User: Which surface of the Enterocloster ribosomal processing cysteine protease Prp does this 64-residue minibinder cover?

Target: MTKVNMLFDKGYVKITMKGHAGFAERNNLPEGHDIVCAAISILGQTLVQRLLTLAEEKKILLSLNRYEAGNIDAHAVVKQSHIEEVEATLETIRAGYSMLENEYPDYIKLGVLETKNRM

Starting binder: NNLANLSKKEKEKYIREMLKEIAKEGDEEARIFLQAIIKLLEEGEIEEAWRTLMYYLERKRDAQ

The two are predicted to dock like this:
Amino acid sequence: MTKVNMLFDKGYVKITMKGHAGFAERNNLPEGHDIVCAAISILGQTLVQRLLTLAEEKKILLSLNRYEAGNIDAHAVVKQSHIEEVEATLETIRAGYSMLENEYPDYIKLGVLETKNRM
Amino acid sequence: NNLANLSKKEKEKYIREMLKEIAKEGDEEARIFLQAIIKLLEEGEIEEAWRTLMYYLERKRDAQ
């Protein structure tokens, strides 16, 4: 099972992804035919690429502690003038993971986004 | 509160003093904010460093 946690709280971002989907193994499919793993991976790569672009544009200060196969550990501090843009971007990726969790609940768990009310 | 009327120099001094306190906290969030504020200071973005510090202190208070 892959666990994805996406926290966005105004000016703070914390994203972790850990574990293997294991869909191909449980369904007796060849290695490289894990469609759930592939979908999780492209969403994760898209997310990291977007964070890197935001950091290059100086909209966030990114700490990418881990980025490798099946593992993401990223933190960012968001400049106050860019909070809405970053929030919208992250919610788009979260929607993709939510769709996967609904279709493949045994293979991916999307962590609760613990956000405080906006002030 | 006197913090609302500080000059850029006074803000920078306060930020640097607070960085010492944040460094003692030892948790992951404190480390991430410490790194961000230091980088903003290195880039000369004193006002953004100030806003970032104020946001961090707000987060810490609300977590209590």

Advisor: Its second and third helices cover strands bearing the target's Tyr12, Leu61, His75 and Val77, and reach a loop carrying Lys79 and Gln80. All structures and outcomes here come from computation, not measurement. Each variant is compared with its parent, the best design so far.

User: Does the arginine 51 to tyrosine variant retain less affinity than the starting binder?

Advisor: No, it is predicted to hold more, and becomes the parent. Both side chains rest against the target's Gln80 from helix 3, so the contacts leave the gain unexplained.

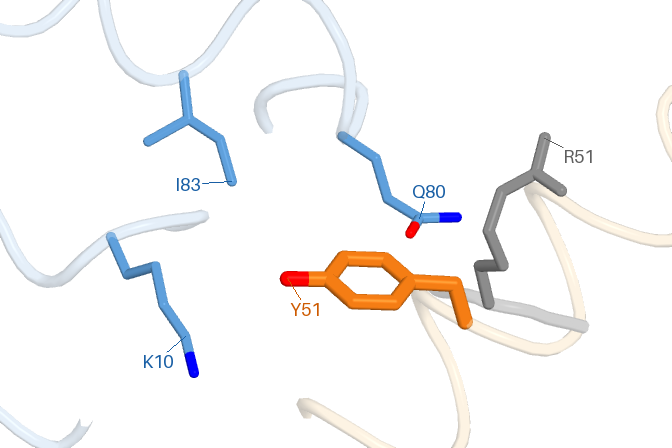
Arginine 51 to tyrosine, with the old side chain gray, the new one orange, and target Lys10, Gln80 and Ile83 blue. Here and below, any dashes link polar atoms that lie close in one sampled model; only those that persist from model to model count as bonds in the text.

User: Is the effect of isoleucine 32 to glutamine positive, negative, or null?

Advisor: Strongly negative for predicted affinity. Ile32, in helix 2, lies against the target's His75, whereas the variant cannot be placed reliably. A polar amide probably substitutes poorly for that hydrophobic contact.

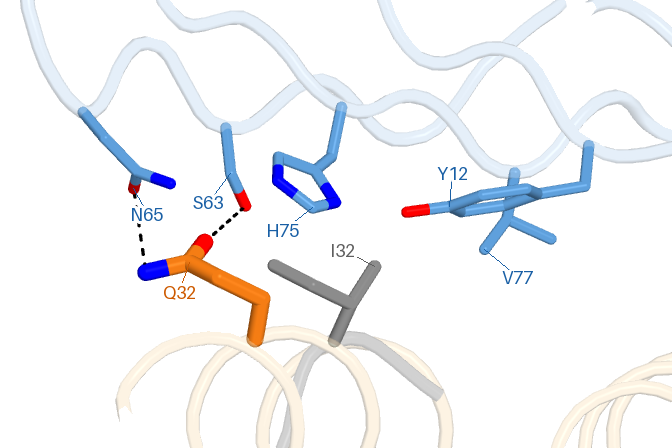
Isoleucine 32 to glutamine, near target Tyr12, His75 and Val77.

User: Does glutamate 43 to lysine strengthen binding?

Advisor: No, predicted binding gets much weaker. Glu43, in helix 2, forms salt bridges with the target's Lys58 and Lys79. Lysine finds no lasting partner, and their positive charges may repel it.

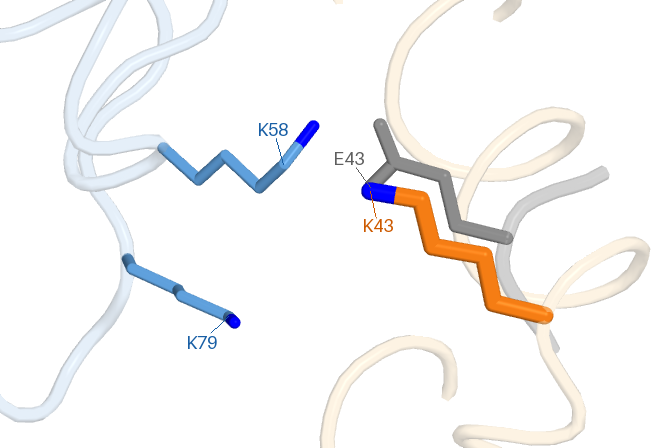
Glutamate 43 to lysine, with target Lys58 and Lys79.

User: How would you describe the impact of glutamate 28 to leucine with glutamate 47 to tyrosine?

Advisor: Very negative, the prediction suggests. In helix 2, Leu28 still meets the target's His75 but gives up a salt bridge to its Lys14. In helix 3, Tyr47 loses a glancing contact with target Gln80. Removing a like charge near target Asp73 apparently cannot compensate, though neither edit can be blamed alone.

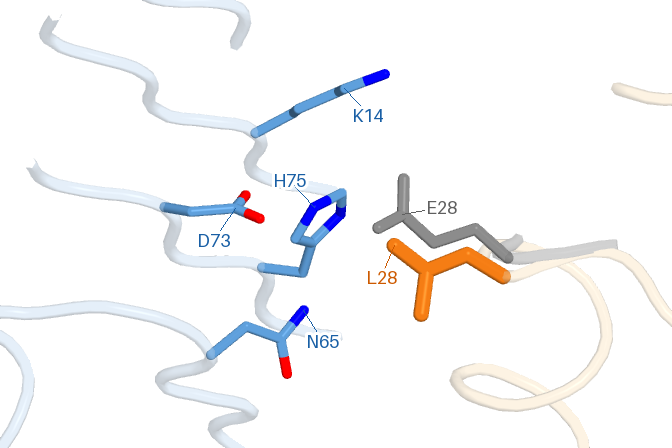
Glutamate 28 to leucine, with target Lys14, Asp73 and His75.

User: Does glutamate 48 to leucine favour binding or disfavour it?

Advisor: It heavily disfavours predicted binding. Glu48, in helix 3, leans on the target's Lys79 and hydrogen-bonds to its Gln80 backbone. With leucine, no trustworthy arrangement emerges, perhaps because a hydrocarbon side chain cannot make that bond.

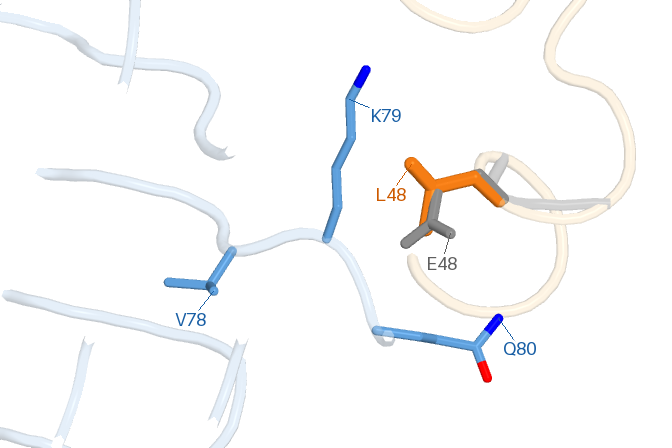
Glutamate 48 to leucine, overlaid on the parent's pose beside target Lys79 and Gln80.

User: With phenylalanine 33 to valine and alanine 36 to leucine, does the binder retain less affinity?

Advisor: Yes, far less is expected. From helix 2, Phe33 touches the target's Tyr12 and Val77, and Ala36 also meets that valine. The variant's placement is uncertain, so the lost ring, the added bulk or both could be responsible.

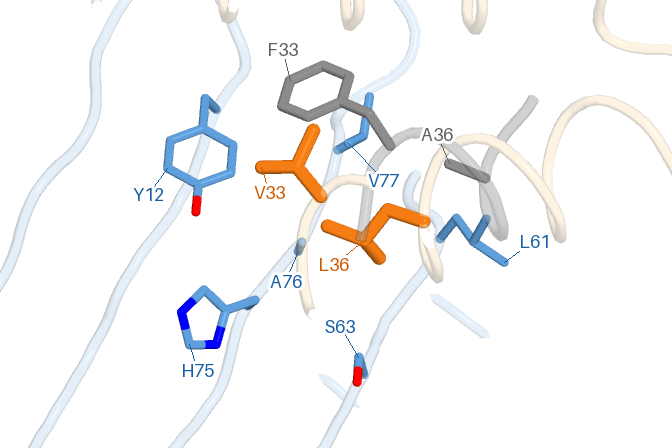
Phenylalanine 33 to valine and alanine 36 to leucine, near target Tyr12, Leu61 and Val77.

User: What is the effect of glutamate 12 to arginine, glutamate 45 to aspartate and glutamate 48 to aspartate together?

Advisor: Positive for computed affinity, and all three carry forward. Asp48 keeps glutamate's contacts and adds packing and another hydrogen bond with the target's Gln80. Asp45, in a loop, trades a salt bridge with target Lys79 for a faint touch, while position 12 in helix 1 has no stable target contact either way. Elsewhere, the binder's Glu47 backbone gains a hydrogen bond to target Gln80, though some packing on the strands disappears. The shorter acid at 48 may suit the target's loop, but its contribution is not isolated.

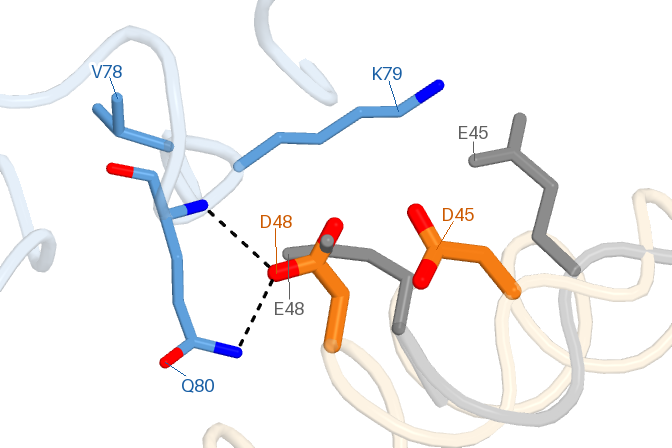
Glutamates 45 and 48 to aspartate, with target Val78, Lys79 and Gln80.

User: Do glutamate 47 to tryptophan and glutamate 58 to tryptophan strengthen binding?

Advisor: No, modelled binding weakens sharply. Helix 3 loses that backbone bond and Glu58's salt bridge to target Lys10. Neither tryptophan settles against the target, and the binder shifts, suggesting that bulk cannot replace these polar links.

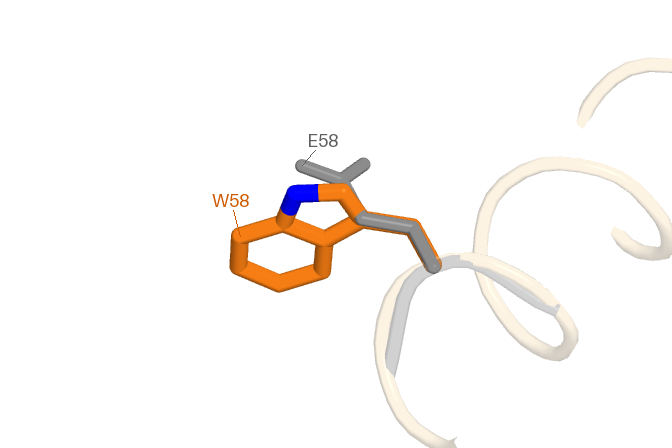
Glutamate 58 to tryptophan, with the parent overlaid on the new pose and no target residue close enough to draw.

User: What impact do tyrosine 51 to lysine and glutamate 58 to aspartate have?

Advisor: A large negative one on predicted binding. In this parent, Tyr51 lies against the target's Lys10 and Gln80 and hydrogen-bonds to the Lys10 backbone. Lys51 only grazes that glutamine, Asp58 loses the salt bridge, and the binder moves. Aspartate may be too short here, although the missing ring could matter as much.

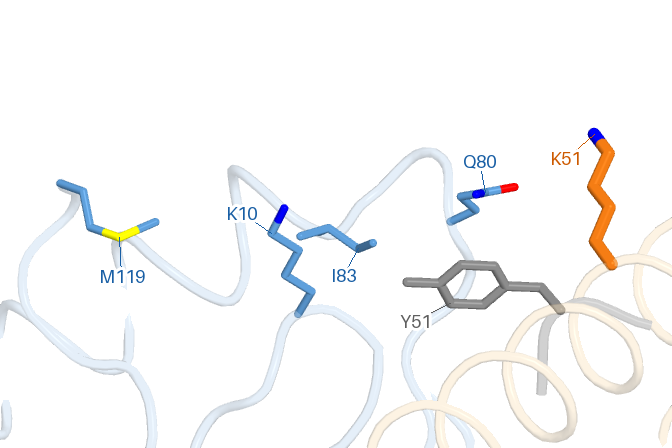
Tyrosine 51 to lysine, near target Lys10, Gln80 and Ile83.

User: Do phenylalanine 33 to leucine, aspartate 48 to serine and glutamate 58 to tryptophan favour binding or disfavour it?

Advisor: They are predicted to disfavour it greatly. Leu33 still meets target Tyr12, but Ser48 loses the hydrogen bonds to target Gln80, and Trp58 touches target Lys10 without pairing with its charge. The lost polar interactions are a plausible cause.

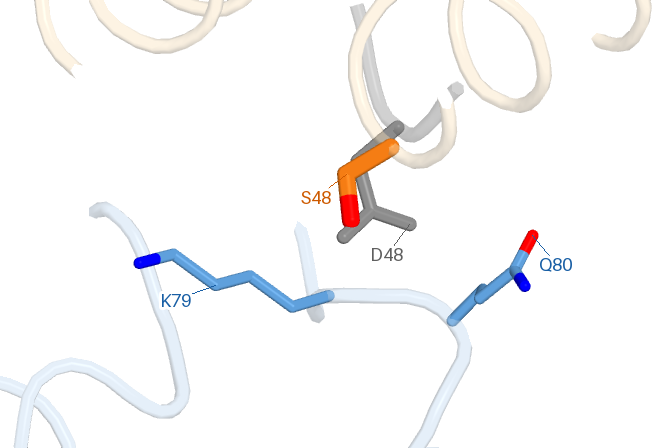
Aspartate 48 to serine, beside target Lys79 and Gln80.

User: Does the variant with tyrosine 51 to glutamine and threonine 52 to tryptophan retain less affinity?

Advisor: Yes, much less by prediction. Gln51 holds none of tyrosine's contacts. Next to it, Thr52 touches only target Val77, while Trp52 also reaches Gly11 and Tyr12. However, the binder shifts and its Lys39 and Leu40 leave target Leu61, so the larger ring may disturb the overall fit.

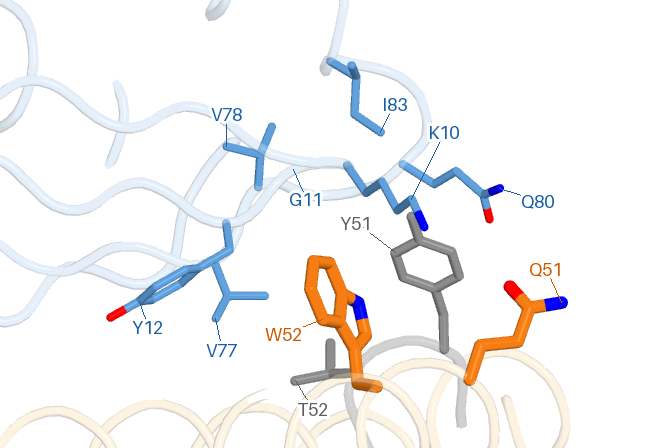
Tyrosine 51 to glutamine and threonine 52 to tryptophan, with target Lys10, Tyr12, Val77 and Gln80.

User: Is the effect of isoleucine 38 to alanine, tyrosine 51 to arginine and threonine 52 to isoleucine positive, negative, or null?

Advisor: About null for computed affinity, so the parent stays. Arg51 hydrogen-bonds to the target's Gln80 and the backbones of its Lys10 and Val78, perhaps offsetting bonds that binder Glu47 and Asp48 lose. Ile52 keeps threonine's contact with target Val77, and position 38 in helix 2 has no steady target partner before or after.

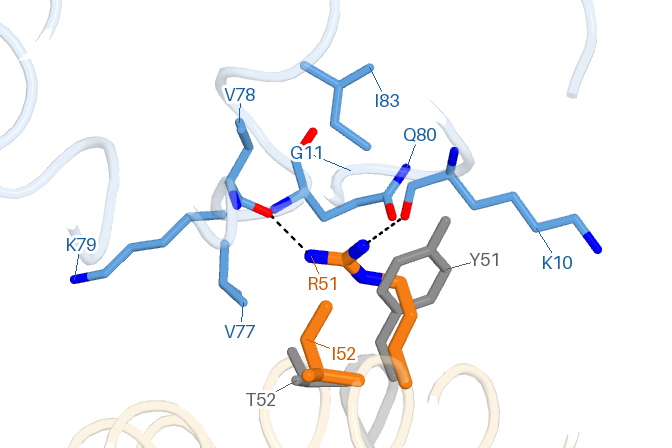
Tyrosine 51 to arginine and threonine 52 to isoleucine, with target Lys10, Val77, Val78 and Gln80.

User: Does alanine 36 to phenylalanine strengthen binding?

Advisor: No, predicted binding gets weaker. Alanine touches only the target's Val77, and the ring adds Ile60, Leu61 and Lys79. But the binder moves, and its Lys39 and Leu40 lose their hold on target Leu61. The ring seems to gain contacts at its neighbours' expense.

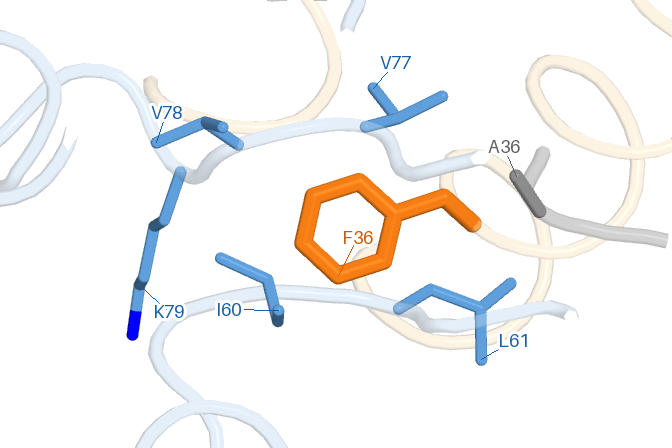
Alanine 36 to phenylalanine, near target Ile60, Leu61, Val77 and Lys79.

User: How would you describe the impact of alanine 36 to phenylalanine with leucine 40 to phenylalanine?

Advisor: Positive, according to the prediction, and this becomes the parent. Phe36 now spreads across the target's Leu61, Leu62, Ser63, His75, Ala76 and Val77. One helical turn along, Phe40 keeps leucine's contacts with target Leu61 and Lys79 and adds Val77, which binder Thr52 releases. Since Phe36 alone does worse, Phe40 appears to help it lie across the strands, although Phe40 is not tried alone.

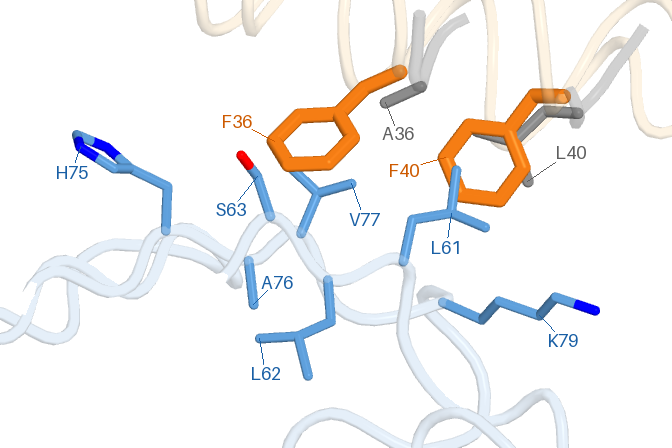
Alanine 36 and leucine 40 to phenylalanine, with target Leu61, His75, Val77 and Lys79.

User: Do phenylalanine 36 to leucine, glutamate 43 to phenylalanine and tyrosine 55 to phenylalanine favour binding or disfavour it?

Advisor: They strongly disfavour modelled binding. Leu36 reaches only target Ser63, and Phe43 loses the salt bridge to target Lys79. In helix 3, Phe55 still meets target Tyr12 but lacks the hydroxyl for tyrosine's hydrogen bond to target Asp9. The binder shifts, and any of these losses could contribute.

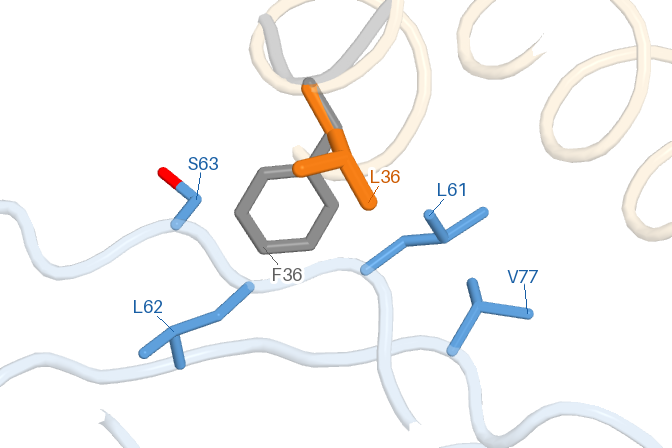
Phenylalanine 36 to leucine, with the parent overlaid on the new pose near target Leu61, Ser63 and Val77.

User: With glutamine 35 to glycine and leucine 57 to glutamine, does the binder retain less affinity?

Advisor: No, it is expected to retain about the same, and the parent stays. These positions, in helices 2 and 3, make no lasting target contact before or after, which may explain the tolerance.

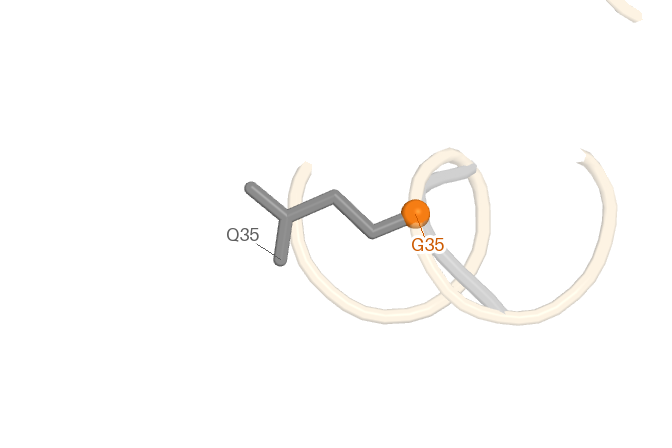
Glutamine 35 to glycine, with no target residue near enough to draw.

User: What is the effect of lysine 8 to valine, lysine 39 to glutamine and lysine 60 to arginine?

Advisor: Essentially null for predicted affinity, so none is kept. Gln39 rests on target Leu61 as lysine does, suggesting the charge is dispensable. Positions 8 and 60, in helices 1 and 3, remain without steady target contacts.

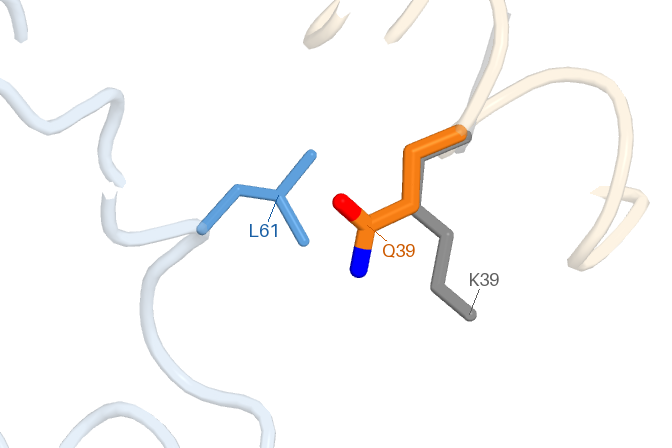
Lysine 39 to glutamine, beside target Leu61.

User: Which design comes out best, and what does this target want?

Advisor: The best carries Arg12, Phe36, Phe40, Asp45, Asp48 and Tyr51. Its predicted binding is far better than the starting binder's, and its interface is modelled with confidence.

Final binder: NNLANLSKKEKRKYIREMLKEIAKEGDEEARIFLQFIIKFLEEGDIEDAWYTLMYYLERKRDAQ

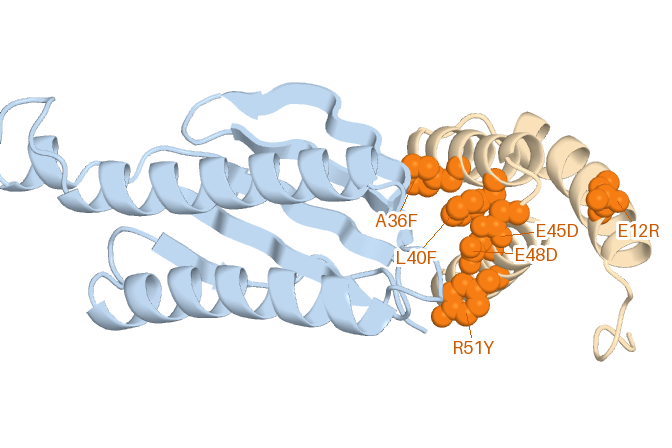
The final complex, with the target pale blue, the binder pale orange and side chains that differ from the start as orange spheres.

The predictions favour a hydrophobic face on helix 2: Phe36 and Phe40 together over the target's Leu61 and Val77, Ile32 against its His75, and Phe33 against its Tyr12. Around that face, they favour acids that reach polar partners: Glu43 for target Lys79, Asp48 for target Gln80 and Glu58 for target Lys10. On helix 3, Tyr51 and Tyr55 combine packing with hydrogen bonds to the target's Lys10 backbone and Asp9 respectively, though arginine at 51 is tolerated in one combination.

Single edits argue against glutamine at binder position 32, lysine at 43, leucine at 48, and phenylalanine at 36 without its partner at 40. Combined edits suggest, less directly, that trading the surrounding acids for bulky uncharged side chains also costs predicted affinity.